Side-chain swaps in a nanobody against a Leptospiraceae lipoprotein

The target was a lipoprotein from Leptospiraceae, or possibly one domain of it: MKYLETEQIIPSKGMSYTMYEVEGEDQIQKMMTYIPNTDEIHIYPKPPVKKLYKPELCKVIDEVVFSELWKLGEERKAAK

The starting nanobody, numbered sequentially rather than by an antibody scheme, was: QVQLQESGGGLVQAGGSLRLSCAASGYAYSLNFMGWYRQAPGKEREFVAAISKRGTTIYADSVKGRFTISRDNAKNTVYLQMNSLKPEDTAVYYCAAIDFFPGLSHLYWGQGTQVTVSS

The two are predicted to dock like this:
Amino acid sequence: MKYLETEQIIPSKGMSYTMYEVEGEDQIQKMMTYIPNTDEIHIYPKPPVKKLYKPELCKVIDEVVFSELWKLGEERKAAK
Amino acid sequence: QVQLQESGGGLVQAGGSLRLSCAASGYAYSLNFMGWYRQAPGKEREFVAAISKRGTTIYADSVKGRFTISRDNAKNTVYLQMNSLKPEDTAVYYCAAIDFFPGLSHLYWGQGTQVTVSS
């Protein structure tokens, strides 16, 4: 598994980090979005897109970063 | 950017308690998570516990009810209270911090502190 990230700026919210668990070259297994300024986490166990666009342009991140935020997203969803 | 300094490791008898501390210093933007991992000889590093800047805690099943993580945001310090220690808790314990700052590495590790639980 590879863990990849894209970054974008959302007006009024600041930086948004979209993170992917990827099998092989570009097969998205999990997706999540994190916005530090609002503390929003959205997890997608069934990602809306199966193929990652230009994975070679994504930032490589450590599995720990993905897994820790994913766990928090699950805890928040369980708590409501 | 962020330096993590662990303390509180050592040798303790089974059933005993130990408290680990980890202070973050340097330039940090948000310190979204602080937490603990451990690695026993010949095993993969495993998750122990984490706490978000808002105080949400997450524990590995193997430590629930025995370990308590807490955090002092004013000191950028995370604590791990380890009670009812067992020989299988013997490992090097690593502090970890996740700090989301644009364009930089998000993950930082301490050097580790040895915890040895004797029977």

All structures and outcomes here were computed, and none was confirmed by experiment.

1. Introduced into the binder's CDR3, lysine in place of His106 was a predicted setback for binding. The histidine had hydrogen-bonded to target Glu5 and rested against target Val65, whereas the lysine found no lasting partner. New backbone hydrogen bonds from the loop apparently did not compensate, and the starting sequence remained the working design.

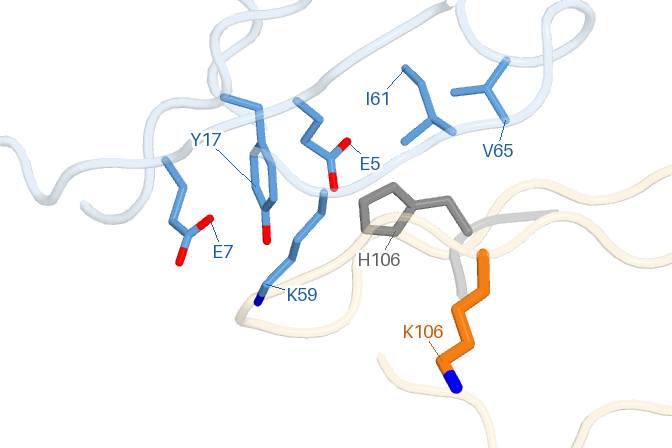
Lysine (orange) in place of binder His106 (gray), with target residues including Glu5 and Val65 in blue. The close-ups each come from a single predicted structure, whose polar contacts are dashed; the discussion ignores those that don't recur across predictions.

2. With aspartate in place of Asn32 in CDR1, binding was expected to be severely compromised. The asparagine had lain against target Tyr34 and hydrogen-bonded to it, but the mutant could not be placed reliably on the target. Aspartate adds a charge and cannot donate a hydrogen bond, and either difference may have mattered.

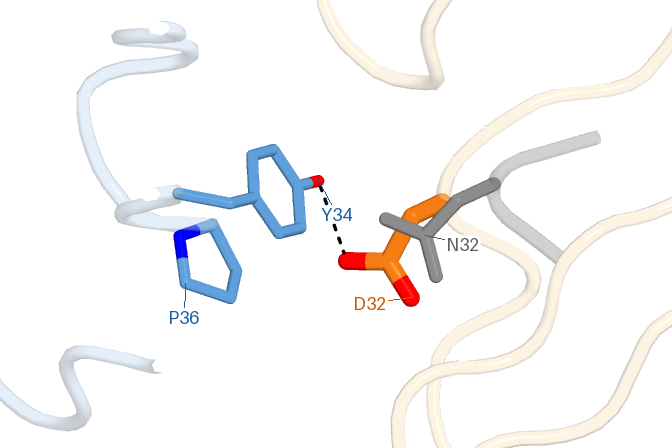
Aspartate in place of binder Asn32, with target Tyr34 and Pro36.

3. Within CDR2, methionine in place of Ser52 sharply decreased predicted affinity. The serine had only grazed target Leu72, and with methionine no dependable complex emerged. There was probably too little room for a long side chain.

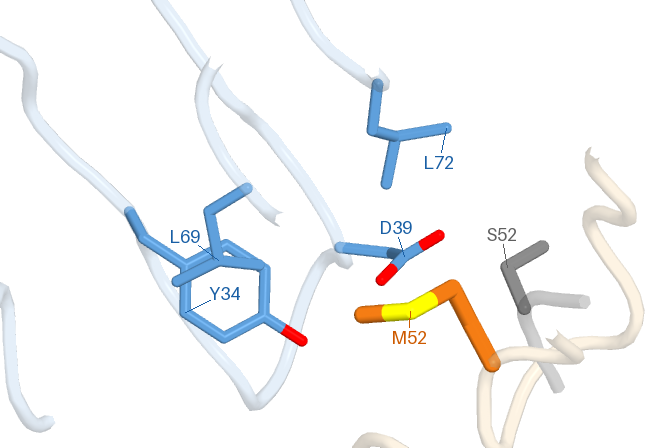
Methionine in place of binder Ser52, with target Tyr34, Asp39, Leu69 and Leu72.

4. The model estimated that valine in place of Ile58 in CDR2 greatly boosted binding. Both side chains sat against Lys71 and Leu72 on a target helix. Elsewhere, binder Ala50 and Thr56 gained packing against target Glu68 and Arg76, respectively, and binder Arg54 exchanged its salt bridge with target Asp39 for a hydrogen bond to the backbone of target Thr38. Being one carbon smaller, valine may have let CDR2 settle more snugly. This mutant became the working design.

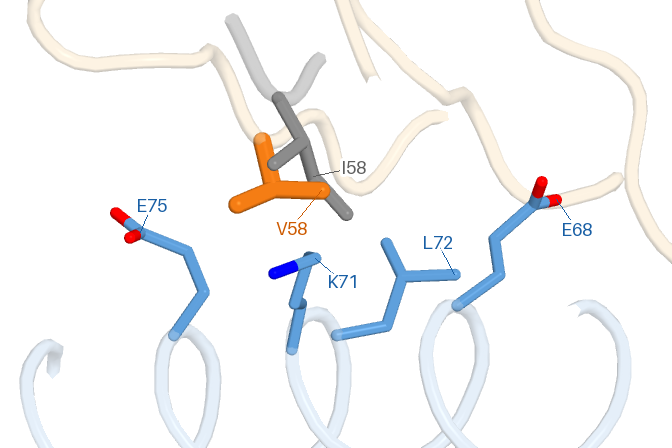
Valine in place of binder Ile58, with target Glu68, Lys71, Leu72 and Glu75.

5. Introduced into CDR2, serine in place of Thr56 was roughly neutral for predicted binding. Serine preserved the hydrogen bond to target Arg76 but gave up threonine's packing against that residue and target Leu72. The hydroxyl thus seemed more important than the methyl group, although contacts also shifted elsewhere. The working design kept threonine.

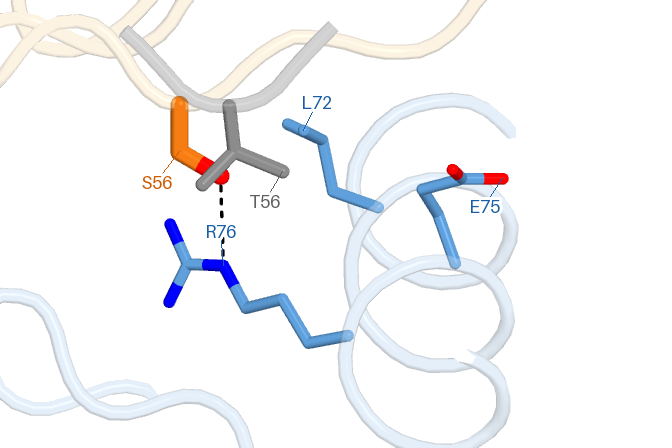
Serine in place of binder Thr56, with target Leu72, Glu75 and Arg76.

6. With asparagine in place of Ile98 in CDR3, binding was expected to suffer badly. The isoleucine had nestled against Val65, Glu68 and Leu69 on the target helix, and the mutant had no trustworthy docked arrangement. A polar amide was probably a poor match for this largely nonpolar patch.

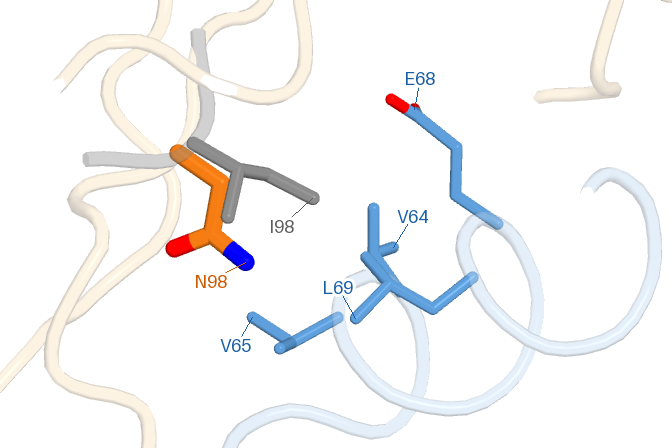
Asparagine in place of binder Ile98, overlaid on the earlier design's pose, with target Val64, Val65, Glu68 and Leu69.

7. Within CDR2, methionine in place of Ala50 greatly lowered computed affinity. Like alanine, it touched target Glu68, but binder Arg54 and Thr56 lost their hydrogen bonds to target Thr38 and Arg76, and binder Phe33 lost contact with target Ile41. The extra bulk may have pushed these neighbors out of position.

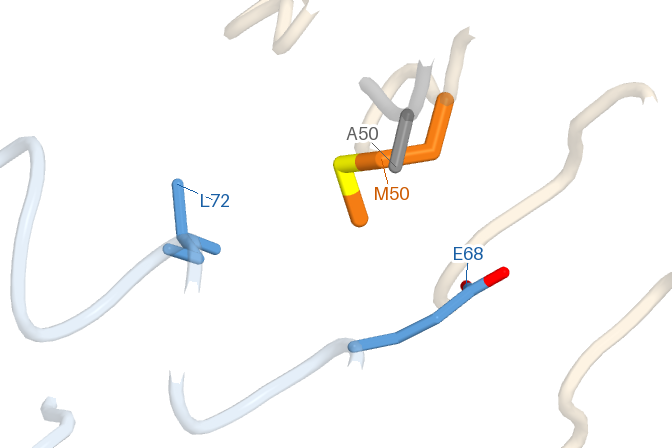
Methionine in place of binder Ala50, with target Glu68 and Leu72.

8. The model estimated that arginine in place of Leu107 in CDR3 strongly diminished binding. The leucine had leaned on target Asp62 and Val64, while the mutant's placement was uncertain. Despite the nearby acidic residue, nonpolar packing seemed to suit this spot better than a long, positively charged side chain.

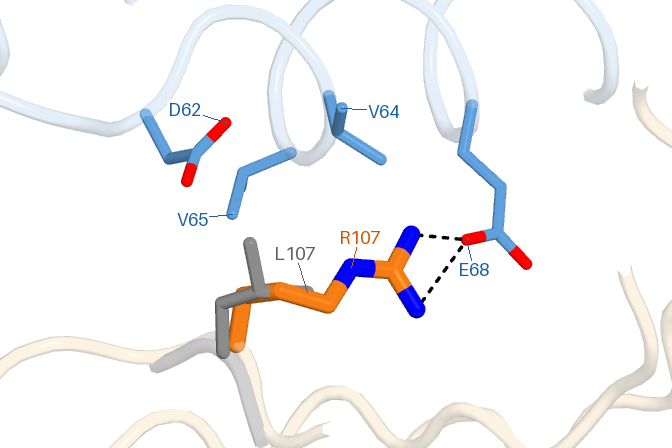
Arginine in place of binder Leu107, with target Asp62, Val64, Val65 and Glu68.

9. Introduced into CDR1, valine in place of Phe33 set back predicted binding. The ring had spanned target Tyr34 and Ile41 on the strands and Leu69 and Leu72 on the helix. Valine reached only the leucines, suggesting that it was too short to bridge these surfaces.

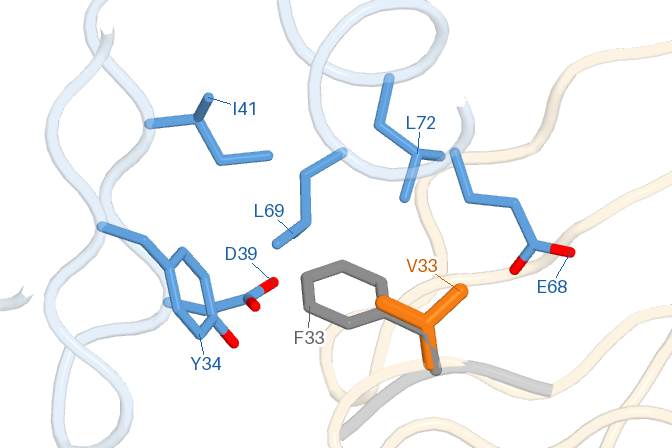
Valine in place of binder Phe33, with target Tyr34, Ile41, Leu69 and Leu72.

10. With leucine in place of Ile98 in CDR3, binding was expected to be much weaker. Isoleucine's fit against target Val65, Glu68 and Leu69 gave way to a complex that could not be modelled with confidence. Since leucine is just as large and similarly nonpolar, the position probably depended on isoleucine's branching as well as its hydrophobicity.

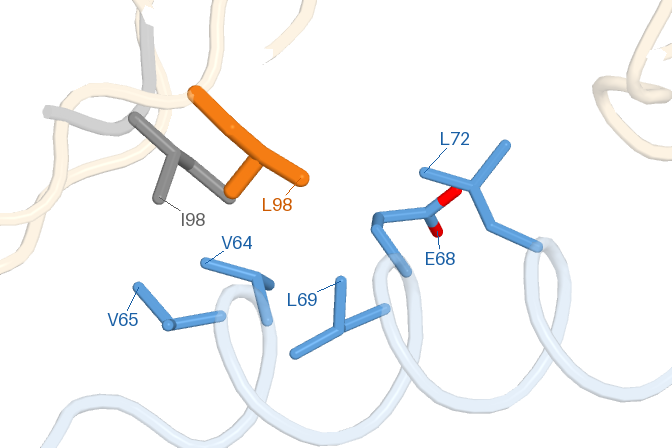
Leucine in place of binder Ile98, with target Val65, Glu68 and Leu69.

11. Within CDR2, histidine in place of Ala50 steeply reduced predicted affinity. It added a hydrogen bond to alanine's packing partner, target Glu68, and reached target Lys71 and Leu72. However, binder Phe33, Thr56 and Val58 lost packing against target Ile41, Arg76 and Leu72, respectively. As with methionine, a larger residue appeared to fit at its neighbors' expense.

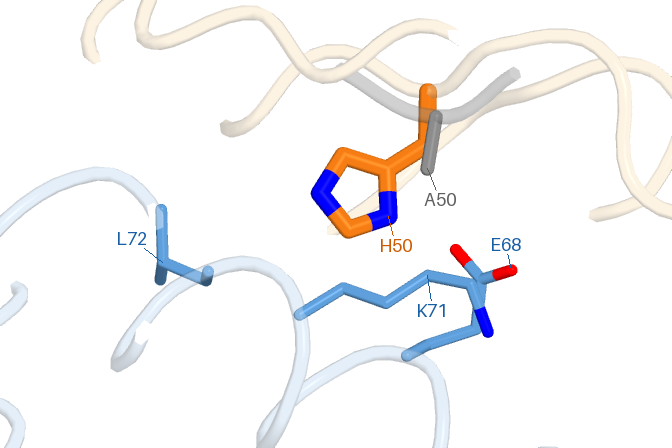
Histidine in place of binder Ala50, with target Glu68, Lys71 and Leu72.

12. The model estimated that glutamate in place of Thr56 in CDR2 diminished binding. Glutamate formed a salt bridge with target Arg76, but lost threonine's packing and sat close to the negative charge of target Asp39. Because serine had shed the same packing at little cost, repulsion was a likelier explanation.

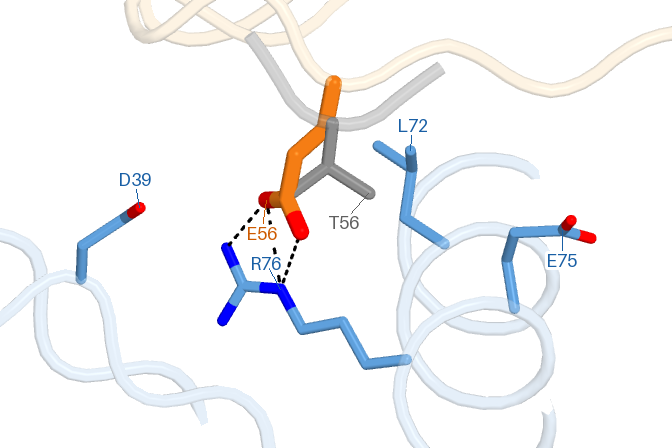
Glutamate in place of binder Thr56, with target Asp39, Leu72, Glu75 and Arg76.

13. Introduced into CDR3, leucine in place of Phe100 was a major setback for predicted binding. The ring had lain among target Tyr17, Met19, Tyr34 and Leu69, and no convincing binding mode was found without it. A smaller, branched side chain probably could not fill this partly aromatic patch.

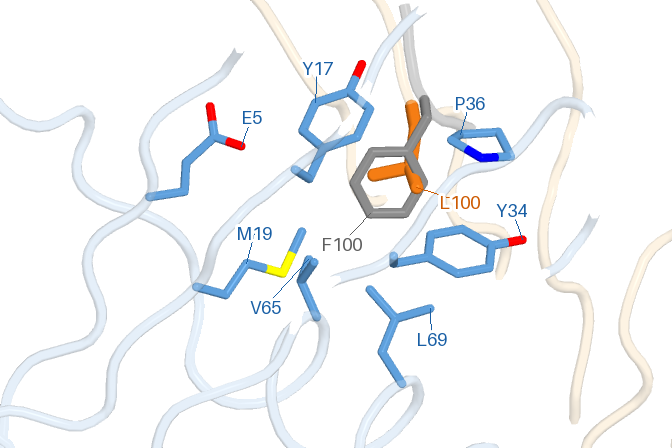
Leucine in place of binder Phe100, with target Tyr17, Met19, Tyr34 and Leu69.

14. With methionine in place of Phe33 in CDR1, binding was expected to be heavily impaired. The model could not settle how the mutant met the target, perhaps because a flexible chain poorly replaced the ring against target Tyr34, Ile41, Leu69 and Leu72. The contacts did not explain why methionine cost more than valine.

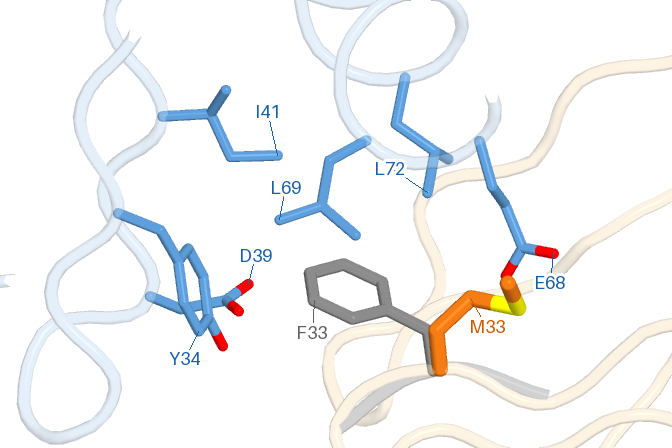
Methionine in place of binder Phe33, overlaid on the earlier design's pose, with target Tyr34, Ile41, Leu69 and Leu72.

15. Within CDR3, lysine in place of Ser105 decreased computed affinity. The serine had only brushed target Lys59, and the new lysine held no stable contact. Farther off, binder Phe33 lost its packing against target Tyr34 and Ile41. Repulsion between the lysines may have shifted the binder, though the contacts did not establish this.

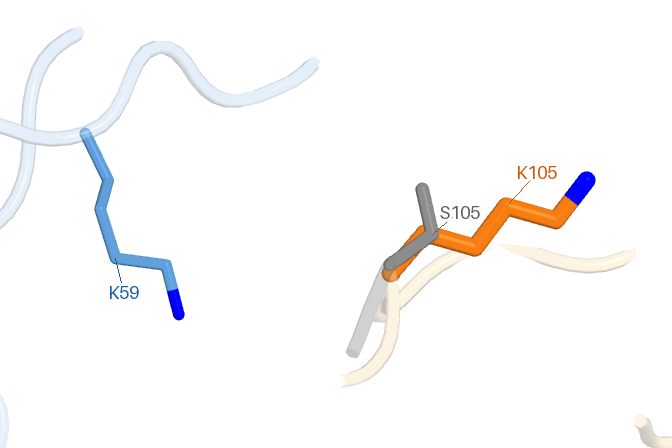
Lysine in place of binder Ser105, with target Lys59.

16. The model estimated that glycine in place of Leu104 in CDR3 boosted binding. The leucine's backbone had hydrogen-bonded to target Lys59, whereas glycine merely skimmed the surface. Binder His106 also let go of target Glu5, but binder Phe101, Gly103 and Ser105 gained backbone hydrogen bonds to target Tyr17, Glu7 and Glu5, respectively. Glycine's flexibility may have helped the loop lie along the target strands. The swap joined Val58 in the working design.

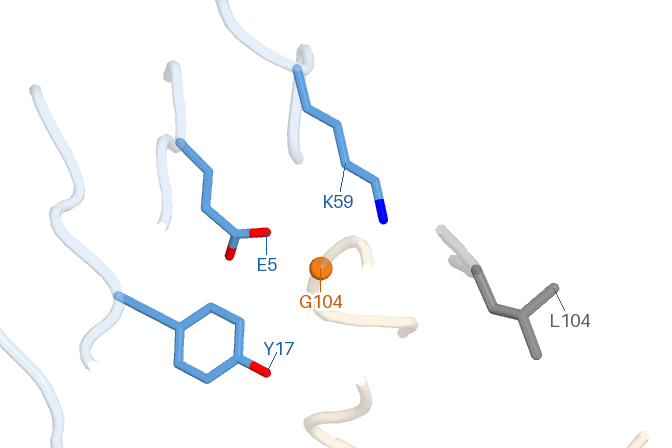
Glycine in place of binder Leu104, with the old binder overlaid on the new pose beside target Glu5, Tyr17 and Lys59.

17. Introduced into CDR3, glutamate in place of Phe100 was a severe setback for predicted binding. With the ring gone from target Tyr17, Met19, Tyr34 and Leu69, the mutant could not be reliably docked. As with leucine, the missing aromatic surface probably mattered, and burying a charge would likely have added to the cost.

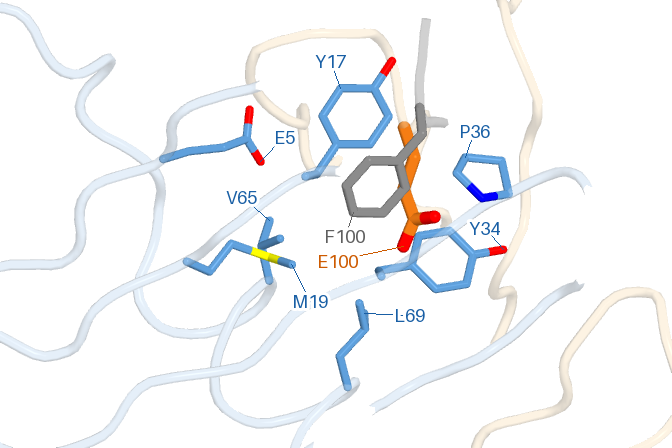
Glutamate in place of binder Phe100, overlaid on the earlier design's pose, with target Tyr17, Met19, Tyr34 and Leu69.

The best design carried valine in place of Ile58 and glycine in place of Leu104. Its interface was modelled with confidence, and it was predicted to bind far better than the starting nanobody.

Its sequence was: QVQLQESGGGLVQAGGSLRLSCAASGYAYSLNFMGWYRQAPGKEREFVAAISKRGTTVYADSVKGRFTISRDNAKNTVYLQMNSLKPEDTAVYYCAAIDFFPGGSHLYWGQGTQVTVSS

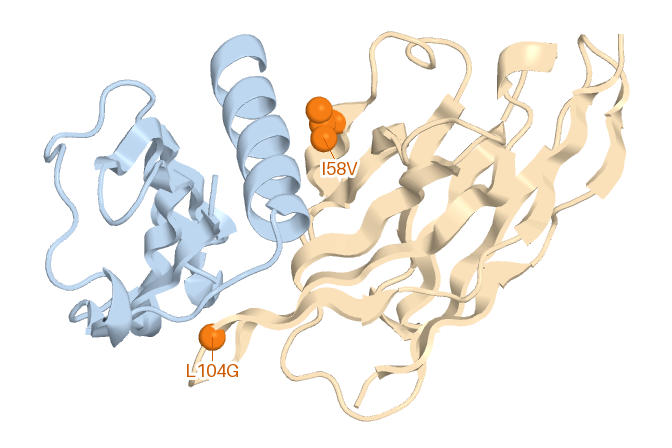
The whole final complex, with the target in pale blue, the binder in pale orange and the side chains that differ from the start as orange spheres.

Overall, the predictions favored a closely fitted nonpolar core. In the binder, this meant aromatic Phe100 against target Tyr17, Met19, Tyr34 and Leu69, aromatic Phe33 between the target's strands and helix, and aliphatic Ile98 and Leu107 near target Val65 and Val64. Even nonpolar substitutes fared poorly at binder positions 33, 98 and 100. The binder's framework residues Tyr37, Phe47 and Trp109 also met the helix but were never varied.

Around that core, the predictions favored small or neutral binder residues: asparagine at 32, alanine at 50, serine at 52 and 105, threonine or serine at 56, valine at 58 and glycine at 104. They argued against bulk at 50 and 52, and against the charges tried at 32, 56, 100, 105, 106 and 107, even where a new salt bridge formed.